User: The target is an AP2 domain-containing protein from Thomasclavelia cocleata.

Target sequence: MKMYLIKYKDGIYAGIYINKFGPDCYPSDKSNKHKPKIFETWNDAKKHLVYLKKIIPHEETEDYYNFHIIEWLDVNLERHLQSIGLNPTRHNQFKPYHFEDLKPKMWVWDNKEKDCERIRRKLKPWECEHLYHDRDKRVFMSEWYAIEFEENRFFPIQMAEKELLELYGLKIK

Starting minibinder: MAERFKAKIEEAYTNADPEFLEELKRELLDYLRENGAIDFDIRSAEEAFARLLGSPPSARYTMRKSAKQLRHAVERLERRQ

Computed backbone of the complex, before any changes:
């Protein structure tokens, strides 16, 4: 489900307060005292934006505040929300795979490399000893190369960027 | 040295210039062999260059993965040293 936020000159819009010049906006912050206002639809965000422009007593509100409606799933927005201590991003809604979950022909999102991989097989202990001098290392072979497994790195393919899915001929369901 | 190869690999993927790729192939394979890379990585690099040189530029998926094969070979060698 897509959610929307309003971004402006001071950050992510959280609410309205009254100062000595009248109504004004305040942004969300890392203290979690002021959480961002989240809109379920673009139209709800737009209606609220129109309202903000009407009540704020500033002649050139558009130029000064630079209001934008943004999607919560934007990668840059996710980084911003994390930097101010807000709730998990959309990709945190997916559980990362454990090594035991990886099976042949499965597609995964590699969140470290920002790329899609198709699993071919897991390496045997003697292969890990030969390649890495560590028979207990957890390694799988993608269709192209060996990848060292790390917890919290490999996710359902649905997390992949749209452009990469299209490049790989994959579709999100 | 490893960082220079990683940069050249990225340029090779982006530009797909055959002359640049042939020069990179010689330099990188020599580097891997001279520094004791395992046979698996040398063969993987040879396969990756064959795809990079033999594929049309529009085969973006193959080109992207082949470039990453080369990078993985360099990084594995770097870790062994």
């Amino acid at each position: 489900m897509k959610m929307y936020l309003i971004k402006y000159k001071d950050g992510i819009y959280a609410g309205i307060y009254i100062n000595k010049f009248g109504p004004d906006c305040y942004p969300s912050d890392k203290s979690n005292k002021h959480k961002p206002k989240i809109f379920e639809t673009w139209n709800d965000a737009k209606k609220h934006l129109v309202y903000l422009k009407k009540i704020i007593p500033h002649e050139e509100t558009e130029d000064y505040y630079n209001f934008h409606i943004i999607e919560w799933l934007d990668v840059n927005l996710e980084r911003h929300l994390q930097s101010i201590g807000l709730n998990p991003t959309r990709h945190n809604q997916f559980k990362p795979y454990h090594f035991e979950d990886l099976k042949p022909k499965m597609w995964v999102w590699d969140n470290k490399e920002k790329d899609c991989e198709r699993i071919r097989r897991k390496l045997k202990p003697w292969e890990c000893e030969h390649l890495y001098h560590d028979r207990d290392k957890r390694v799988f072979m993608s269709e192209w190369y060996a990848i060292e497994f790390e917890e919290n790195r490999f996710f359902p393919i649905q997390m992949a960027e749209k452009e990469l899915l299209e490049l790989y001929g994959l579709k999100i369901k | 040295m490893a960082e220079r190869f990683k940069a050249k690999i990225e340029e090779a993927y982006t530009n797909a210039d055959p002359e640049f790729l042939e020069e990179l192939k010689r330099e990188l394979l020599d580097y891997l062999r001279e520094n004791g890379a395992i046979d698996f990585d040398i063969r993987s690099a040879e396969e990756a260059f064959a795809r990079l040189l033999g594929s049309p530029p529009s085969a973006r998926y193959t080109m992207r993965k082949s470039a990453k094969q080369l990078r993985h070979a360099v990084e594995r060698l770097e870790r062994r040293q």

All structures and binding effects here are predictions from scoring modelled interfaces, not measurements.

What does the binder replacement F40L do?

Advisor: It scores below the starting design, which remains the template, the best design so far. Phe40, in helix 3, rests against the target's Leu131 and Met141. The smaller leucine reaches only Leu131, and that loss apparently outweighs a new contact between binder Tyr61 and target Leu167.

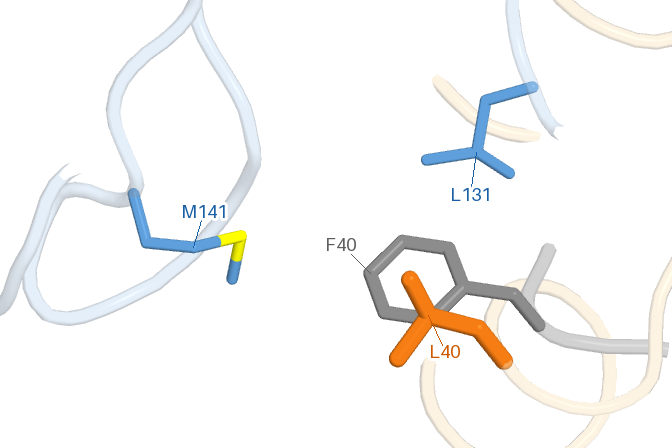
F40L beside target Leu131 and Met141, with the old side chain gray, the new one orange and target residues blue. Each close-up shows one of several predicted models, with close polar atoms joined by dashes; the description keeps to bonds found in a majority of the models.

User: What about R51K, R60D, Y61F and K65I together?

Advisor: This candidate scores far below the template and cannot be placed reliably. In helix 4, Lys65 forms salt bridges with target Asp115 and Glu117 and hydrogen bonds with Tyr145 and the Cys116 backbone. Isoleucine can do neither, a plausible cause, though the replacements also affect Arg51 and Tyr61, which contact target Trp144.

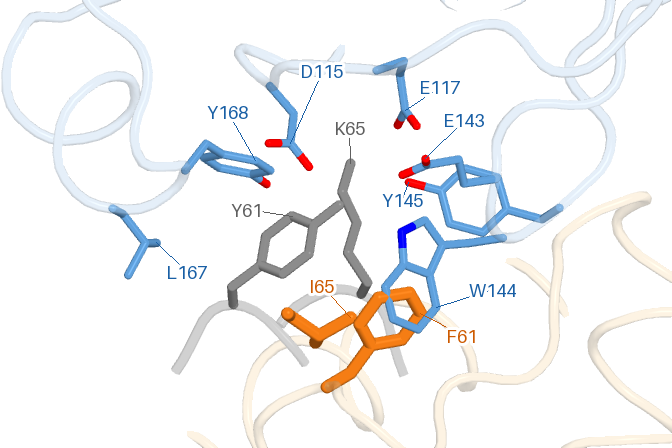
K65I and Y61F laid onto the template's pose, near target Asp115, Glu117, Trp144 and Tyr145.

User: And I38S with Q69L?

Advisor: The pair scores far below the template, with no dependable binding arrangement. Serine shrinks a loop side chain that touches target Leu131, while leucine cannot reproduce Gln69's hydrogen bond to the target's Trp144 backbone. Either loss could matter.

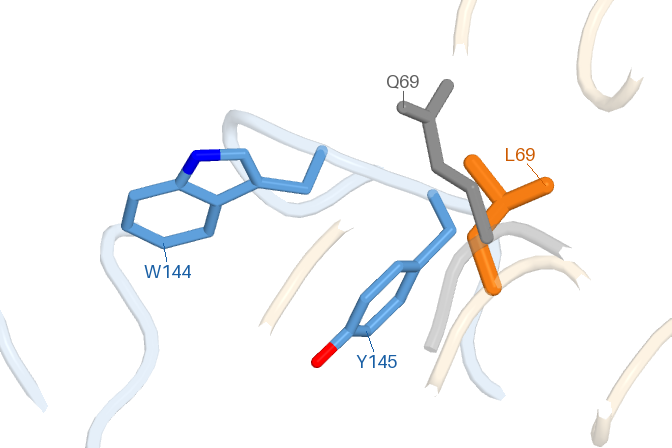
Q69L with target Trp144 and Tyr145.

User: How do I38S, S44D, R51L and Y61R fare?

Advisor: They score far below the template, and the binder's position is uncertain. In the template, Ile38 meets target Leu131, Arg51 and Tyr61 lean on target Trp144, and Ser44 has no consistent partner. Disturbed packing at both hydrophobic sites may be responsible.

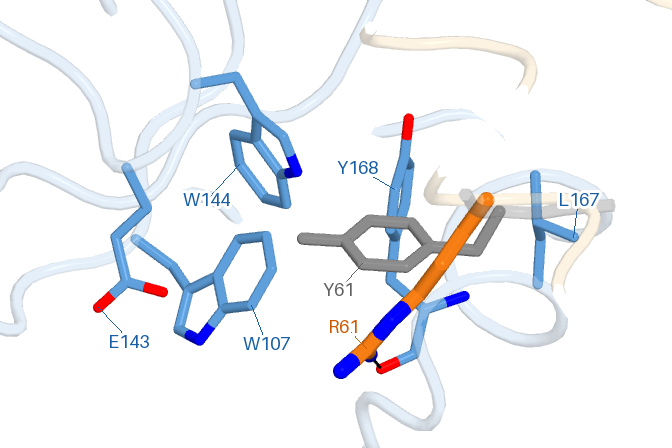
Y61R near target Trp107, Trp144, Leu167 and Tyr168.

User: What happens with S44D, R51L, K65Q and H72F?

Advisor: The score falls far below the template's, without a trustworthy model of the complex. Glutamine can hydrogen-bond but lacks the charge Lys65 offers target Asp115 and Glu117. Its effect is inseparable from the other replacements, including that of His72, which lies against target Tyr145.

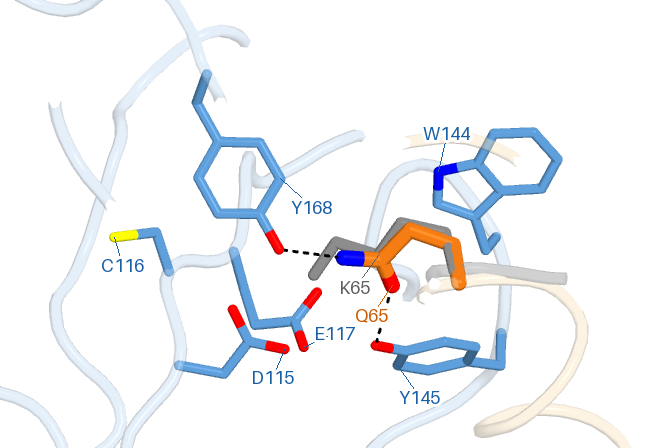
K65Q among target Asp115, Cys116, Glu117 and Tyr145.

User: What about Y13S and R64N?

Advisor: This candidate scores above the template and takes its place. Position 13, in helix 1, has no stable target contact before or after. Asn64, in helix 4, gives up arginine's salt bridge to target Asp115. The contacts do not explain the gain.

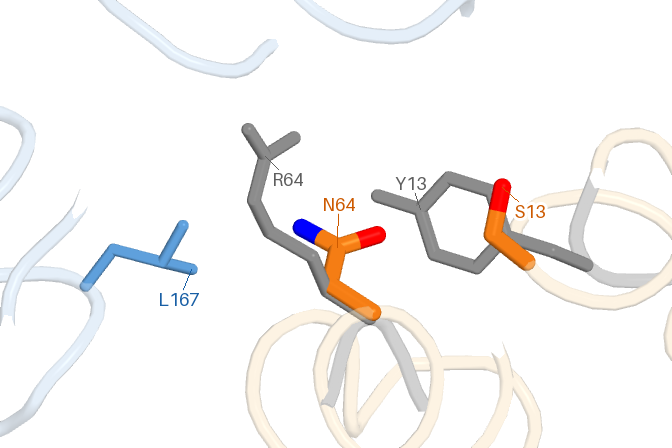
R64N and Y13S, with the old binder laid onto the new pose and target Leu167 drawn.

User: And I38A, K65N, K68E and R76D?

Advisor: Together they score far below the new template, leaving the docking unresolved. Lys65 and Lys68 face the target's acidic patch of Glu113, Asp115 and Glu117, so neutralizing one and reversing the other probably trades attraction for repulsion. Shortening Ile38 and Arg76 may also cost their packing against target Leu131.

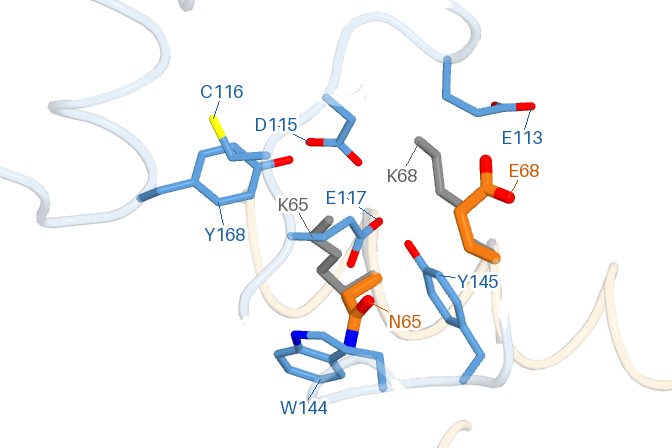
K65N and K68E laid onto the template's pose, facing target Glu113, Asp115 and Glu117.

User: What do F40Y, T62I, S66R and R71F do?

Advisor: They score far below the template, and no reliable placement emerges. Phenylalanine cannot keep Arg71's salt bridge to target Glu113, Tyr40 adds a hydroxyl where the template meets nonpolar Leu131 and Met141, and positions 62 and 66 grow beside target Trp144. Any of these could contribute.

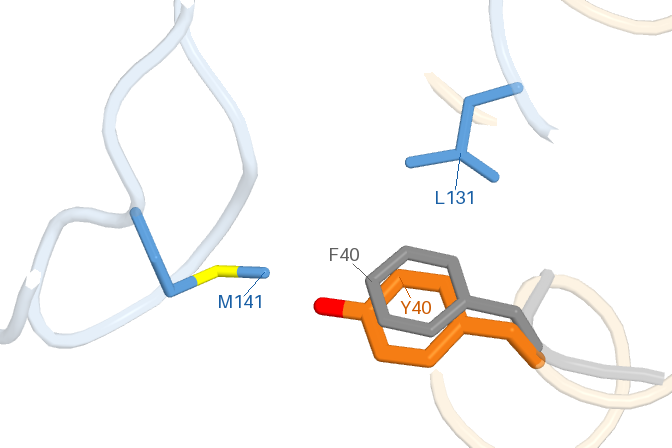
F40Y laid onto the template's pose, beside target Leu131 and Met141.

User: How about R51M with R80K?

Advisor: That candidate scores far below the template. Met51, in helix 3, loses arginine's contact with target Trp144. Lys80, late in helix 4, loses hydrogen bonds to target His133 and the His130 backbone, and the binder shifts. Arginine's flat, charged tip suits both aromatic faces and hydrogen bonding, so it may be missed at either site.

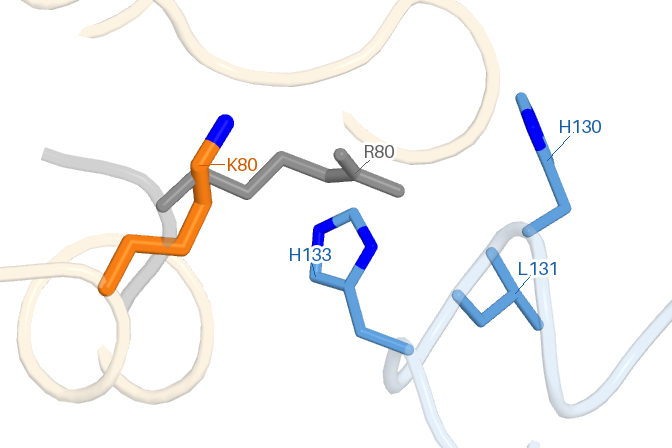
R80K near target His130, Leu131 and His133.

User: And R51L with K65R?

Advisor: These score far below the template, with no convincing bound position. Arg65 keeps the positive charge, but its broader tip may not fit lysine's site by target Asp115 and Glu117. Losing Arg51 from target Trp144 is another possible cause.

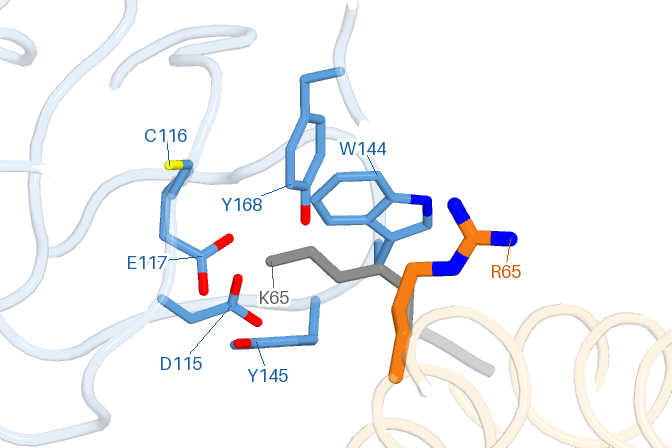
K65R among target Asp115, Glu117, Trp144 and Tyr145.

User: What about F40L and K68R?

Advisor: The result is a score far below the template's and an uncertain interface. F40L alone already hurts the starting design. Arg68 may add to that by disturbing lysine's salt bridges to target Glu113 and Asp115, but it is not tested separately.

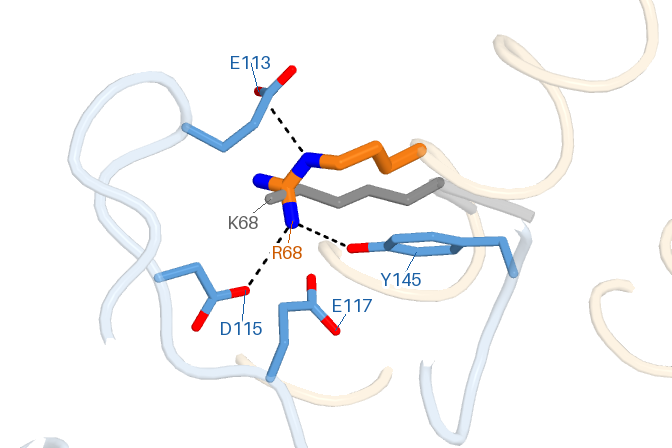
K68R with target Glu113, Asp115, Glu117 and Tyr145.

User: What does S66L do alone?

Advisor: It scores below the template. Ser66, in helix 4, only grazes target Trp144, whereas leucine presses against it. However, the binder moves, losing the hydrogen bonds from Lys65 to target Tyr145 and from Gln69 to the Trp144 backbone. The added bulk seems to displace useful polar contacts.

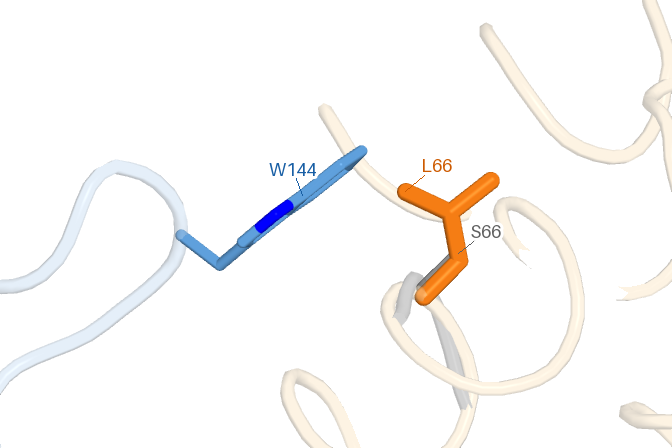
S66L beside target Trp144, with the old binder laid onto the new pose.

User: And R80Y?

Advisor: This one scores above the template and is carried forward. Arg80 hydrogen-bonds to target His133 and the His130 backbone. Tyr80 instead bonds to the target's Tyr132 backbone and nestles against Tyr132 and His133. A ring probably suits these aromatic neighbors by adding packing.

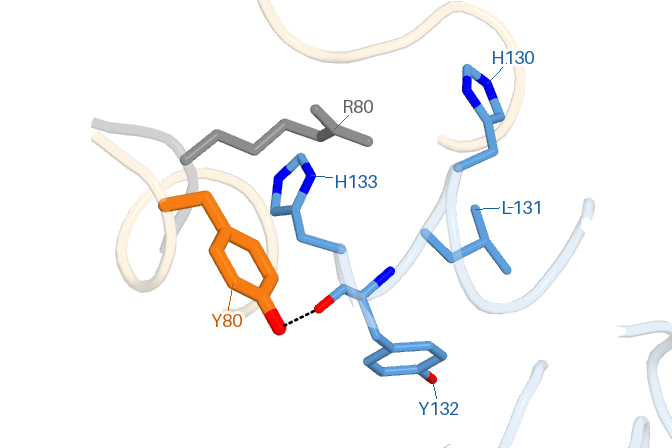
R80Y with target His130, Leu131, Tyr132 and His133.

User: How do I38P, G54N, N64R and H72Y fare?

Advisor: The candidate scores above the template and replaces it. Pro38 keeps the loop's contacts with target His130 and Leu131, Tyr72 stays against target Tyr145, and Asn54 has no regular partner. Whereas Asn64 only brushes the target, the restored Arg64 forms a salt bridge with its Asp115 and a hydrogen bond with its Lys54 backbone.

Binder Arg60 and Lys68 gain salt bridges to target Glu62 and Glu117, respectively, and binder Arg79 no longer sits near the like-charged target Lys137. Tyr80 loses its bond to the Tyr132 backbone and its packing with His133. Better charge pairing may explain the gain, but no single replacement earns the credit.

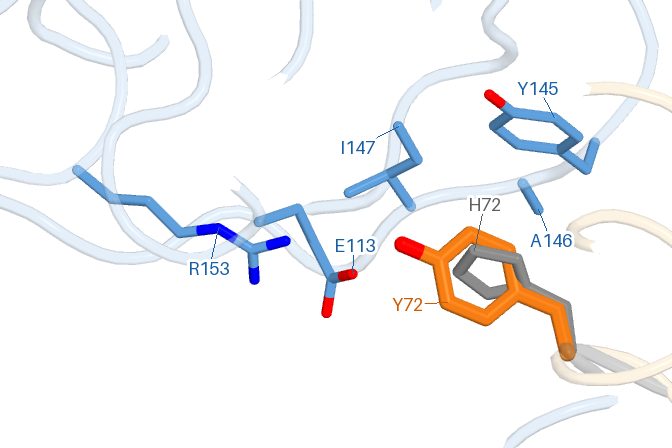
H72Y near target Tyr145, Ala146 and Ile147, with the old binder laid onto the new pose.

User: What about R71N and Y80H?

Advisor: They score far below the template. Asn71 loses the salt bridge to target Glu113. His80 still touches target Tyr132 and bonds to the Leu131 backbone, but lacks tyrosine's contacts with Glu148 and His133. Binder Arg60 also parts from target Glu62. New contacts with target Tyr168 apparently do not compensate.

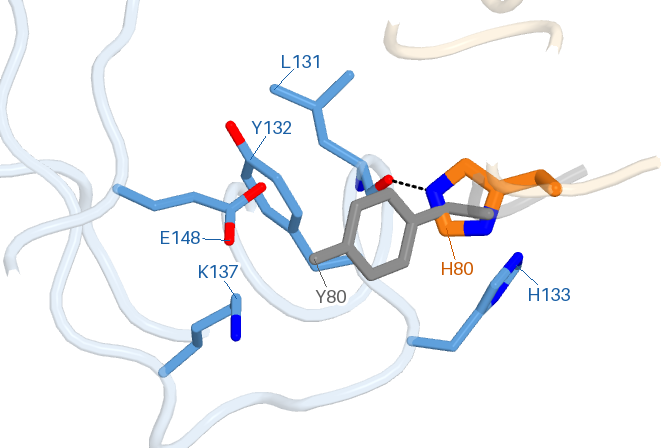
Y80H among target Leu131, Tyr132, His133 and Glu148.

User: Which design is best overall?

Advisor: The template carrying Y13S, I38P, G54N, H72Y and R80Y, with position 64 back to arginine. It scores far above the start, and its interface is predicted with confidence.

Final sequence: MAERFKAKIEEASTNADPEFLEELKRELLDYLRENGAPDFDIRSAEEAFARLLNSPPSARYTMRKSAKQLRYAVERLERYQ

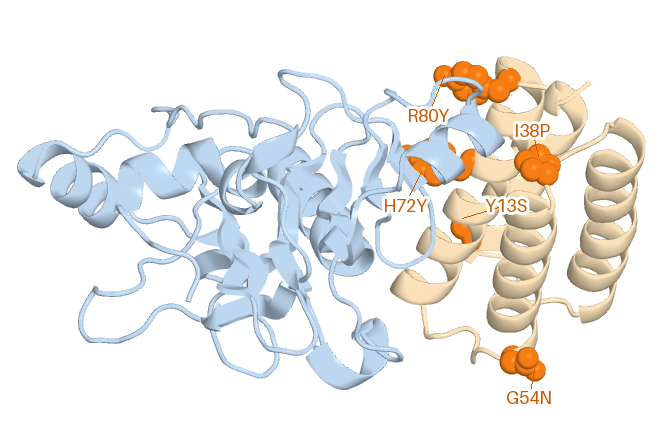
The final complex, with the target pale blue, the binder pale orange and side chains that differ from the start as orange spheres.

User: What does this target want from a binder?

Advisor: The predictions favor a positively charged helix 4. Binder Arg64, Lys65, Lys68 and Arg71 meet target Glu113, Asp115 and Glu117, though Arg64 appears dispensable. Binder Arg60 and Arg79 pair with target Glu62 and Glu148.

They also favor aromatic side chains at binder positions 40, against target Leu131 and Met141, and 80, against target Tyr132, each supported by a single replacement. Around target Trp144 and Tyr145, the best model uses Arg51 and Tyr72 for packing and Gln69 for hydrogen bonding.

They disfavor leucine at 40 or 66. Every candidate replacing Arg51, Lys65, Lys68 or Arg71 also scores far below its template, even when charge is kept, although those replacements always come with others.